The starting design is a 93-residue minibinder that lies against an aldehyde-activating protein from Vibrio gazogenes, making contact mainly through its first and third helices.

The target's sequence: MNHFQGSCLCDSVRYELSGELQKFFLCHCQRCRKDTGSAHAANLFVKPVSFKWLSGADMVKTYHHPDSRHVKSFCQNCGSAVPTVIDSMMVLLPAGSLNSELPHKPDANIFIDSQASWSKNSGDLPSFAQLPE

The starting binder's sequence: NKEELAEALVQRYYDMLEALEMLAEELEGEYPEEIEELYEMADEAYDMVMDFERKYPKYSDDEFEEEREEVLEAFSDFGALYIDVAVDAMFRK

In silico complex, binder last:
């Protein structure tokens, strides 16, 4: 049993989820890159026991891509990603929306053949605790 | 209490079956072997839940937890395959 709590960037949408974490993927496909504006999406796929919007449920919008099964839920005020309750068996949870600890590591990078060229070998970049000098 | 826990198992089974029926409809013949396997698992889970529902008033506390854990394990096995199929379908189309 796992417990998750999170929020959108502006804090208007807050949620809690109890369930079993089934998969944690970093997806590099083009749809996930366009969805996030980033190198990959980081999504948890959770079998829910209970899901609750603590606040801001009326601010959540869900986009269904017409040419695929891609789905995205976000706060209409700040645009940041929030969970999608797919059905009684699955919740799609953006890892970046979590406020609670996530001790789990991603299970895999998927669709790496679609990886953006600029994100390849990012582990070779210099690292700074804050901004570079 | 035991009655509430037994009712929760029955409700969870029907929620699982409803989700499976909707998934099968959404996939429109995709993943036929996996969907067939899920229906077989649902049939087995039904039998386990109905057997548990009939017998639990006579279980000792230890028997209740052991039998309930077996039902929950069957639900977990179903959920794992369900999500494998649903996630794969999400990314292929």
């Amino acid at each position: 049993m796992n417990h998750f709590q999170g929020s959108c960037l502006c804090d208007s949408v807050r949620y809690e989820l109890s369930g079993e974490l089934q998969k944690f993927f970093l997806c590099h496909c083009q749809r996930c890159r366009k969805d996030t504006g980033s190198a990959h999406a980081a999504n948890l796929f959770v079998k829910p026991v209970s899901f609750k919007w603590l606040s801001g449920a009326d601010m959540v919008k869900t986009y269904h891509h017409p040419d695929s099964r891609h789905v995205k839920s976000f706060c209409q005020n700040c645009g940041s990603a929030v969970p999608t309750v797919i059905d009684s068996m699955m919740v799609l949870l953006p890892a970046g929306s979590l406020n609670s600890e996530l001790p789990h590591k991603p299970d895999a990078n998927i669709f790496i053949d679609s990886q953006a060229s600029w994100s390849k070998n990012s582990g070779d970049l210099p690292s700074f605790a804050q901004l570079p000098e | 209490n035991k009655e509430e826990l037994a009712e929760a198992l029955v409700q969870r089974y029907y929620d699982m079956l409803e989700a499976l029926e909707m998934l099968a409809e959404e996939l429109e013949g995709e993943y036929p072997e996996e969907i067939e396997e899920l229906y077989e698992m649902a049939d087995e889970a039904y039998d386990m839940v109905m057997d548990f529902e009939r017998k639990y008033p006579k279980y000792s506390d230890d028997e209740f937890e052991e039998e309930r854990e077996e039902v929950l394990e069957a639900f977990s096995d179903f959920g794992a395959l369900y999500i494998d199929v649903a996630v794969d379908a999400m990314f292929r189309k």

All structures and outcomes here come from computer predictions of the complex, and none has been measured.

The binder's third helix lays Ile83, Val87 and Phe91 along the target's strands, while its Asp84 forms a salt bridge with target Lys23. The first helix touches target Ser88 and Met89, and binder Glu26 and Glu30 pair with target Arg69. Each trial mutates the best design so far, called the template.

## Tryptophan at 83

What does tryptophan in place of Ile83 do? The modelled interaction gets weaker. Isoleucine sits against target Gln22, Lys47 and Met90, and the larger ring also reaches Phe45, Val46 and Met89. But binder Asp84 loses its salt bridge, and binder Met16 and Tyr82 lose some packing. The ring probably wins its contacts by displacing its neighbours.

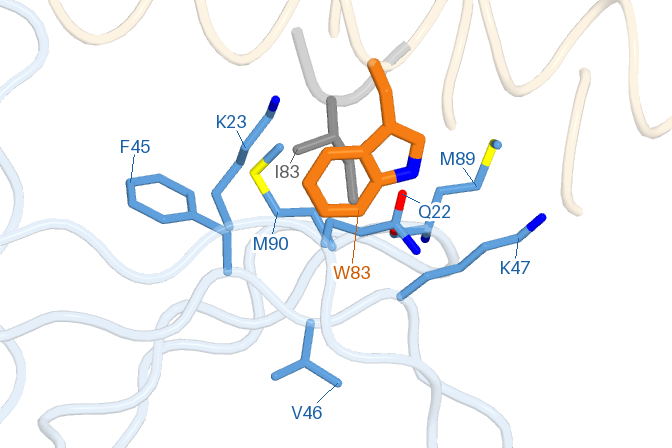
Tryptophan (orange) replaces Ile83 (gray) among target residues (blue) including Gln22, Phe45, Lys47 and Met90. These views use one predicted model apiece and draw its polar contacts as dashes; some don't hold up in repeat predictions, and the text doesn't count them.

## Positions 27, 82 and 93

How does the binder fare with valine in place of Leu27, glutamate in place of Tyr82 and arginine in place of Lys93? It ranks far worse, and the prediction cannot place it reliably on the target. In the template, Leu27 and Lys93 lie by target Arg69, and Tyr82 hydrogen-bonds to target Asp87. Glutamate could repel that aspartate, but the mutations cannot be judged separately.

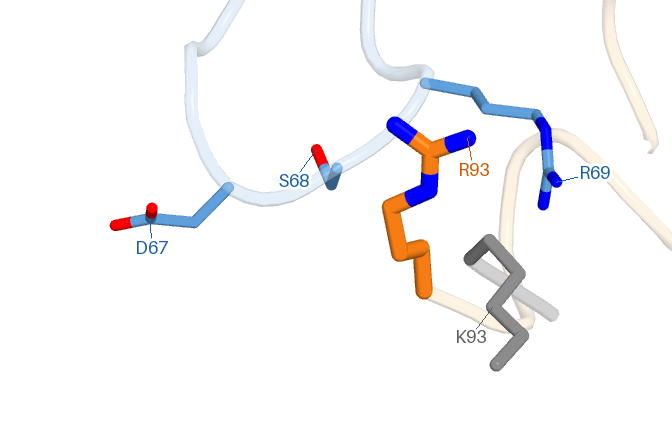
Arginine replaces Lys93 near target Asp67, Ser68 and Arg69.

## Tyrosine at 91

And tyrosine in place of Phe91? This is predicted to be helpful, and it enters the template. The ring keeps its contacts with target Cys27, Phe45, Ile110 and Phe111, while the added hydroxyl hydrogen-bonds to target Asn43. Binder Met90 also settles against Phe45. The site seems to suit a six-membered ring, with room for a polar tip.

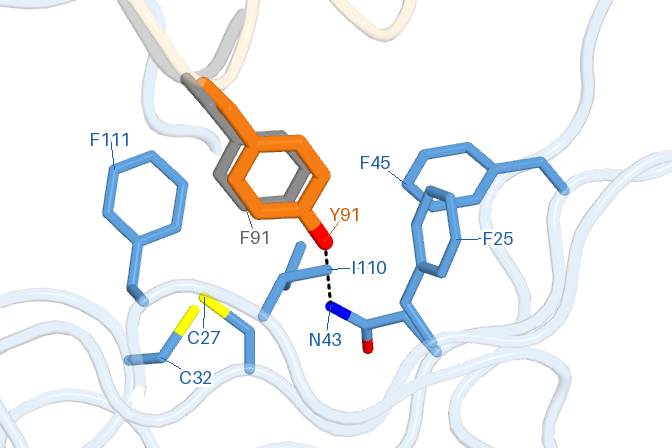
Tyrosine replaces Phe91 beside target Cys27, Asn43, Phe45, Ile110 and Phe111.

## Positions 26, 84 and 93

What about tyrosine in place of each of Glu26, Asp84 and Lys93? The modelled interaction gets much weaker. Tyr26 and Tyr93 both touch and hydrogen-bond to target Arg69, but Tyr84 finds no lasting partner. The salt bridges from Glu26 to Arg69 and from Asp84 to target Lys23 are gone, and neutral rings may be poor substitutes beside these positive charges.

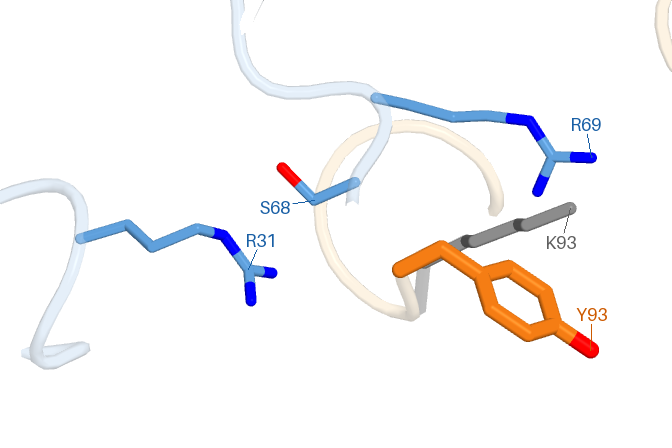
Tyrosine replaces Lys93 near target Arg31, Ser68 and Arg69.

## Leucine at 19

How does leucine in place of Ala19 rank? Worse than the template. Alanine only grazes the target's stretch from Asp87 to Met89, whereas leucine presses on both those residues, and binder Asp15 loses its hydrogen bond to target Ser88. The extra bulk may push the first helix out of position.

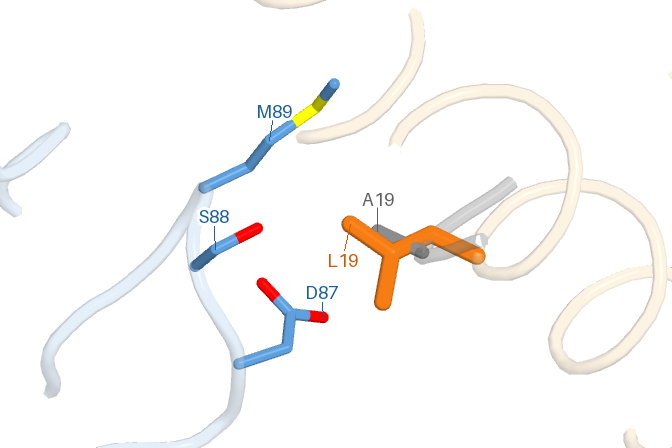
Leucine replaces Ala19 next to target Asp87, Ser88 and Met89.

## Aspartate at 79

Does aspartate in place of Gly79 matter? It is predicted to be harmless but no improvement, so glycine stays. Aspartate makes fuller contact with target Lys47 and Met89, though without a salt bridge. Meanwhile binder Asp15 and Met16 let go of target Ser88 and Met89, so gains and losses may cancel.

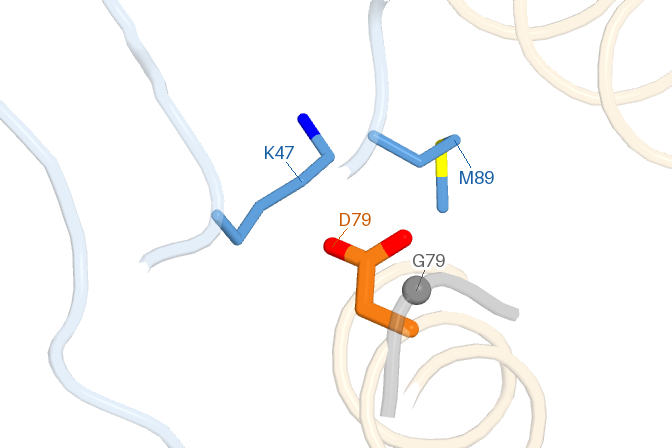
Aspartate replaces Gly79 near target Lys47 and Met89.

## Glutamine at 90

What happens with glutamine in place of the binder's Met90? It is expected to reduce affinity sharply. Methionine rests on target Phe45, while glutamine gives that up for a hydrogen bond to the backbone of target Arg69. Binder Ile83 also slips off target Lys47. The side chains are similar in length, which suggests that methionine's hydrophobic character is what counts.

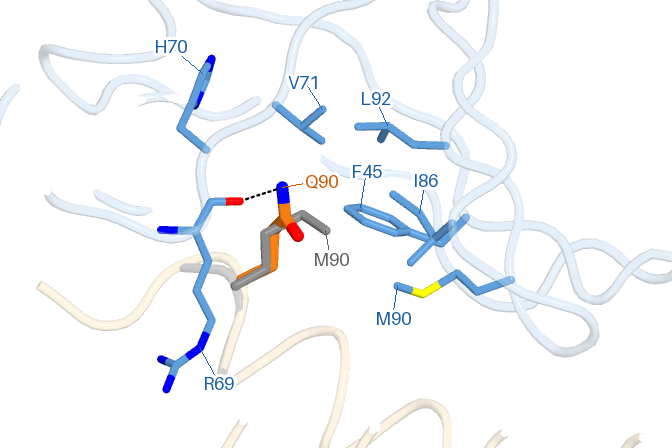
Glutamine replaces binder Met90 near target Phe45, Arg69, Val71 and Ile86.

## Lysine at 83

What does lysine in place of Ile83 bring? A much weaker modelled interaction. Lysine still touches target Gln22 and Met90 but loses Lys47, and binder Asp84 and Val87 both part from target Lys23. A positive charge is probably unwelcome so near the target's own lysines.

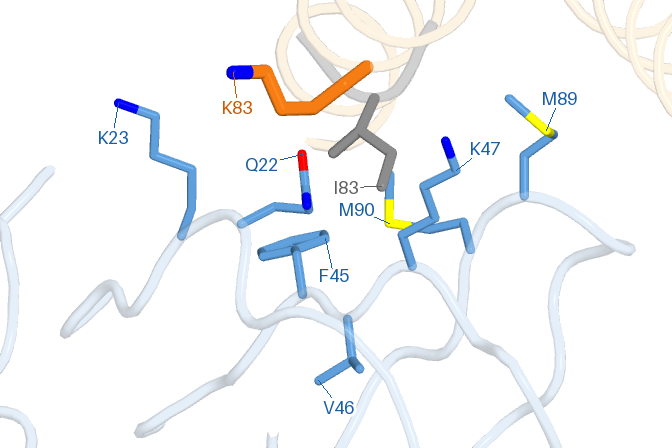
Lysine replaces Ile83 among target Gln22, Lys23, Lys47 and Met90.

## Isoleucine at 91

How about isoleucine in place of Tyr91? The design ranks far worse. Isoleucine keeps target Ile110 and Phe111 but misses Cys27, Phe45 and the hydrogen bond to Asn43, and binder Met90 comes off Phe45 too. Being hydrophobic is apparently not enough here without the reach and flat face of a ring.

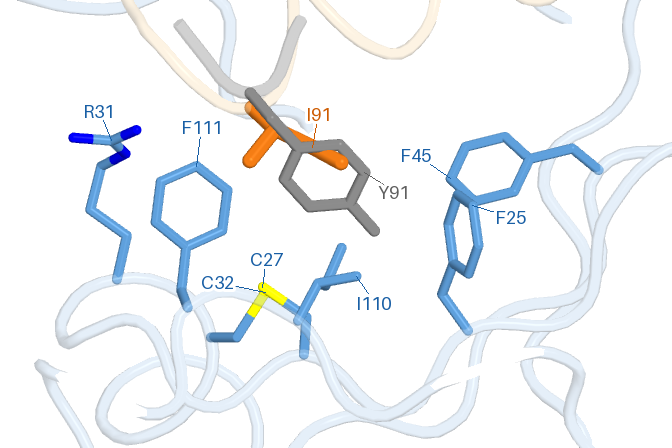
Isoleucine replaces Tyr91 near target Cys27, Phe45, Ile110 and Phe111.

## Tryptophan at 75

What is the effect of tryptophan in place of Phe75? The ranking hardly moves, and the template is unchanged. Phenylalanine just brushes target Lys47, and tryptophan has no consistent contact, so this position seems to lie outside the working interface.

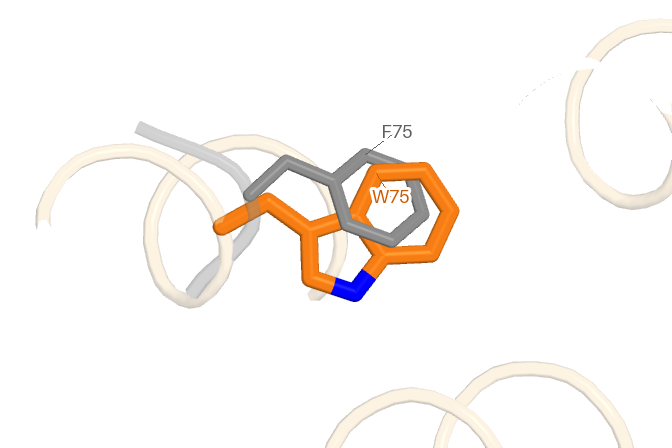
Tryptophan replaces Phe75, with no target residue close enough to draw.

## Aspartate at 80

What comes of aspartate in place of Ala80? It is expected to enhance affinity, and it joins Tyr91 in the template. Alanine only skims target Gln22, but aspartate forms a salt bridge with target Lys47. Binder Ser76 now hydrogen-bonds to that lysine too, and binder Arg12 no longer sits near its like charge. These gains appear to outweigh having the negative target Glu20 nearby.

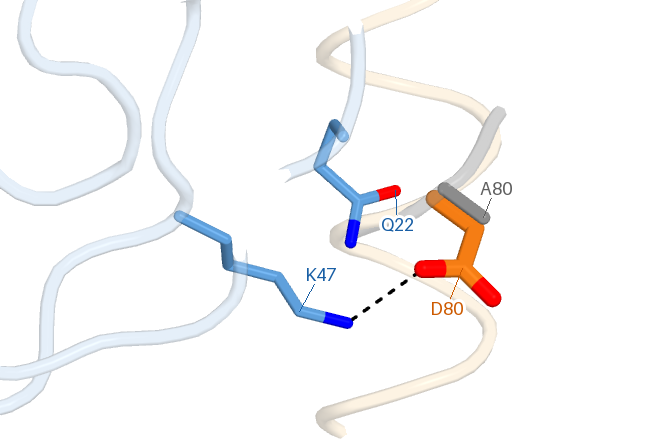
Aspartate replaces Ala80 near target Gln22 and Lys47.

## Tryptophan at 79

And tryptophan in place of Gly79? This is predicted to be very harmful. The ring lies against target Lys47 and Met89, which glycine scarcely reaches, and binder Asp15, Met16 and Ser76 all lose contacts. Aspartate here also dislodged Asp15 and Met16 without a net cost, so the likelier trouble is bulk wedged beside Lys47.

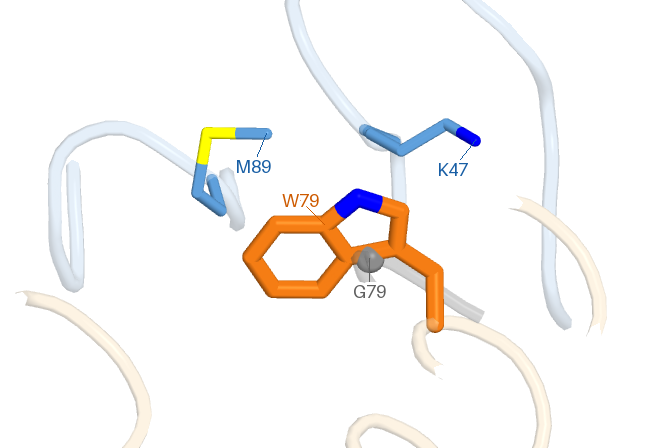
Tryptophan replaces Gly79 beside target Lys47 and Met89.

## Positions 5, 17 and 80

What follows from glutamate in place of Leu5, lysine in place of Leu17 and serine in place of Asp80? The modelled interaction weakens. Positions 5 and 17 have no regular target contact before or after. Serine drops the salt bridge to target Lys47, and Ser76 loses its hold there too. That is a plausible cause, though replacing the leucines could also unsettle the binder's fold.

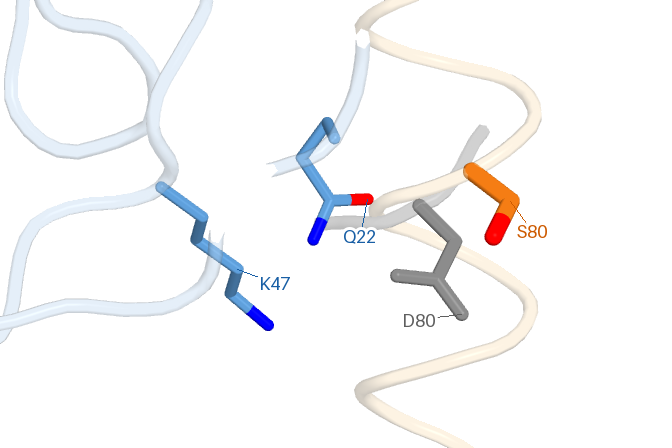
Serine replaces Asp80 near target Gln22 and Lys47.

## Positions 84, 89 and 91

How do glutamate in place of Asp84, glutamine in place of Ala89 and tryptophan in place of Tyr91 work together? They are expected to reduce affinity greatly. Gln89 adds a hydrogen bond to target Arg69, but Glu84 fails to keep the bridge to target Lys23, despite its charge. Trp91 picks up target Cys29 while losing Phe25 and Asn43, and binder Ser76 releases target Lys47. No single mutation can be blamed.

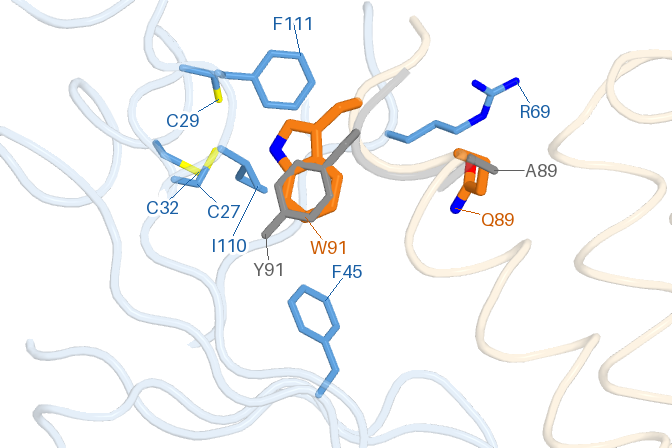
Tryptophan replaces Tyr91 and glutamine replaces Ala89, near target Cys27, Cys29, Phe45 and Arg69.

## Aspartate at 27

What does aspartate in place of Leu27 do? It is predicted to be harmful. Neither side chain does more than graze target Arg69, and binder Glu26 trades its salt bridge with that arginine for a backbone hydrogen bond. The new charge may disturb an existing pairing without forming one of its own.

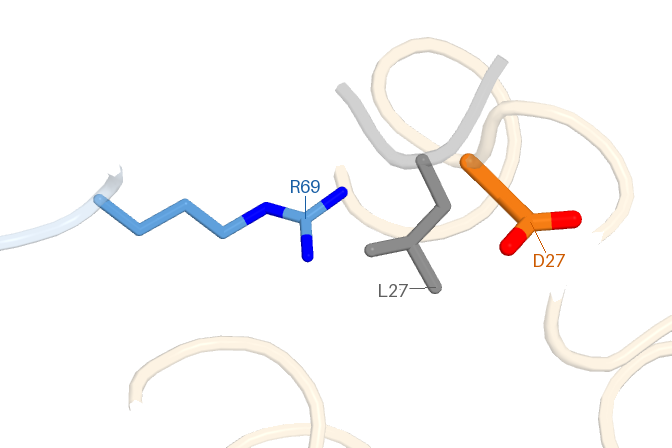
Aspartate replaces Leu27 near target Arg69.

## Phenylalanine at 83

Where does phenylalanine in place of Ile83 rank? Far below the template. Like tryptophan, it adds contacts with target Phe45, Val46 and Met89. Yet binder Ser76 loses target Lys47, and binder Ala86 loses target Met90. Again a ring seems to crowd the site, though the contacts don't explain why the smaller ring costs more.

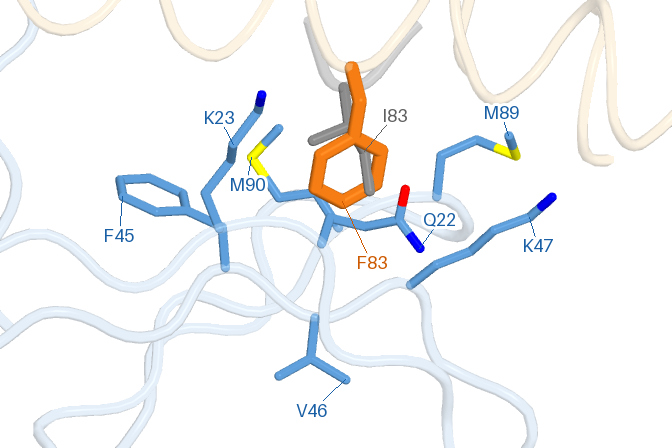
Phenylalanine replaces Ile83 among target Gln22, Phe45, Lys47 and Met90.

## Positions 75, 78 and 83

What about tyrosine in place of Phe75, methionine in place of Phe78 and valine in place of Ile83? The modelled interaction gets stronger, and all three enter the template. Tyr75 stays clear of the target, Met78 keeps the contact with target Met89, and Val83 keeps isoleucine's partners. Binder Ala19 gains contact with target Met89, and binder Val87 with target Met90. Slimmer side chains may let the helices sit closer, but the credit belongs to the set.

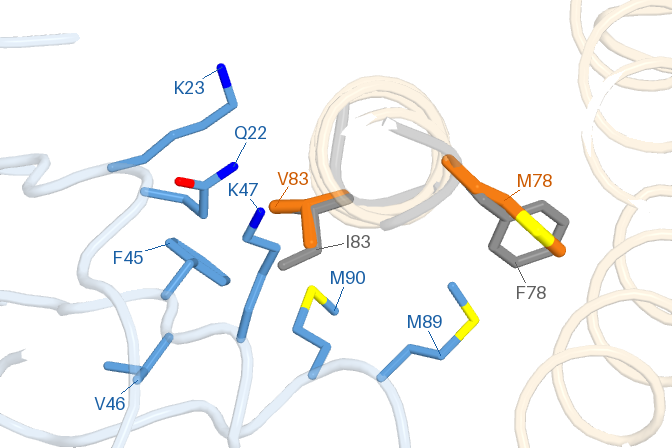
Valine replaces Ile83 and methionine replaces Phe78, near target Gln22, Lys47, Met89 and Met90.

## Positions 30, 76 and 82

What happens with asparagine in place of Glu30, threonine in place of Ser76 and phenylalanine in place of Tyr82? The design ranks far worse. Asn30 loses the salt bridge to target Arg69, and Thr76 the hydrogen bonds to target Lys47. Phe82 keeps its packing but has no hydroxyl to offer target Asp87. Each mutation removes a polar link, and their separate costs are unknown.

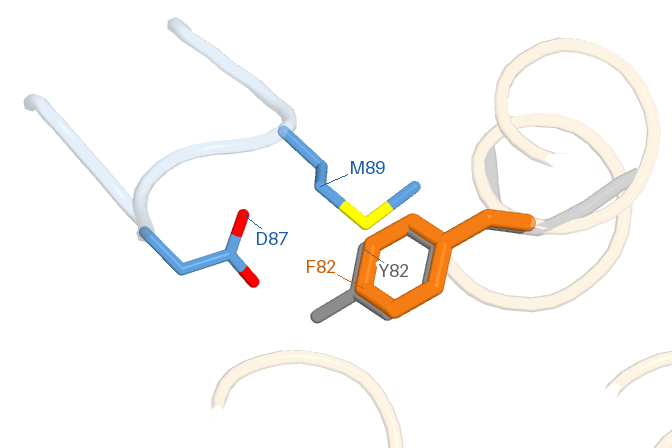
Phenylalanine replaces Tyr82 beside target Asp87 and Met89.

## The resulting design

The best design carries Tyr75, Met78, Asp80, Val83 and Tyr91. It ranks far better than the start, and its interface is predicted with confidence.

Its sequence: NKEELAEALVQRYYDMLEALEMLAEELEGEYPEEIEELYEMADEAYDMVMDFERKYPKYSDDEFEEEREEVLEAYSDMGDLYVDVAVDAMYRK

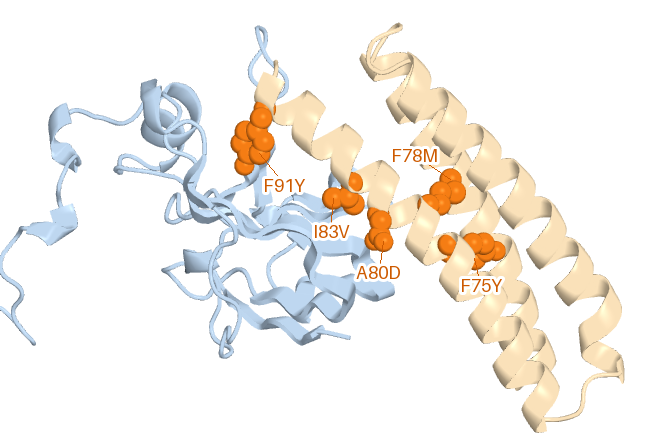
The final complex, with the target in pale blue, the binder in pale orange and the side chains that differ from the start as orange spheres.

## What this target wants

The predictions favor a hydrophobic strip along the binder's third helix. Position 83 does best with a compact branched side chain, isoleucine or valine, against target Gln22, Lys47 and Met90. Binder Val87 and Met90 cover target Phe45. Position 91 favors tyrosine against target Phe25, Cys27, Phe45, Ile110 and Phe111, although its hydrogen bond to Asn43 is absent from the final model and may not be the reason.

Around that strip, the favored designs meet the target's positive charges with acids: Asp80 for Lys47, Asp84 for Lys23, and Glu26 and Glu30 for Arg69. They also keep the hydroxyls of binder Ser76 and Tyr82 for target Lys47 and Asp87. The evidence is clearest for Asp80, which was tested alone.

The predictions argue against rings or lysine at 83, large side chains at 19 and 79, aspartate at 27, glutamine at 90 and isoleucine at 91. On this surface, a side chain that touches more of the target often ranks worse when its neighbours lose their hold.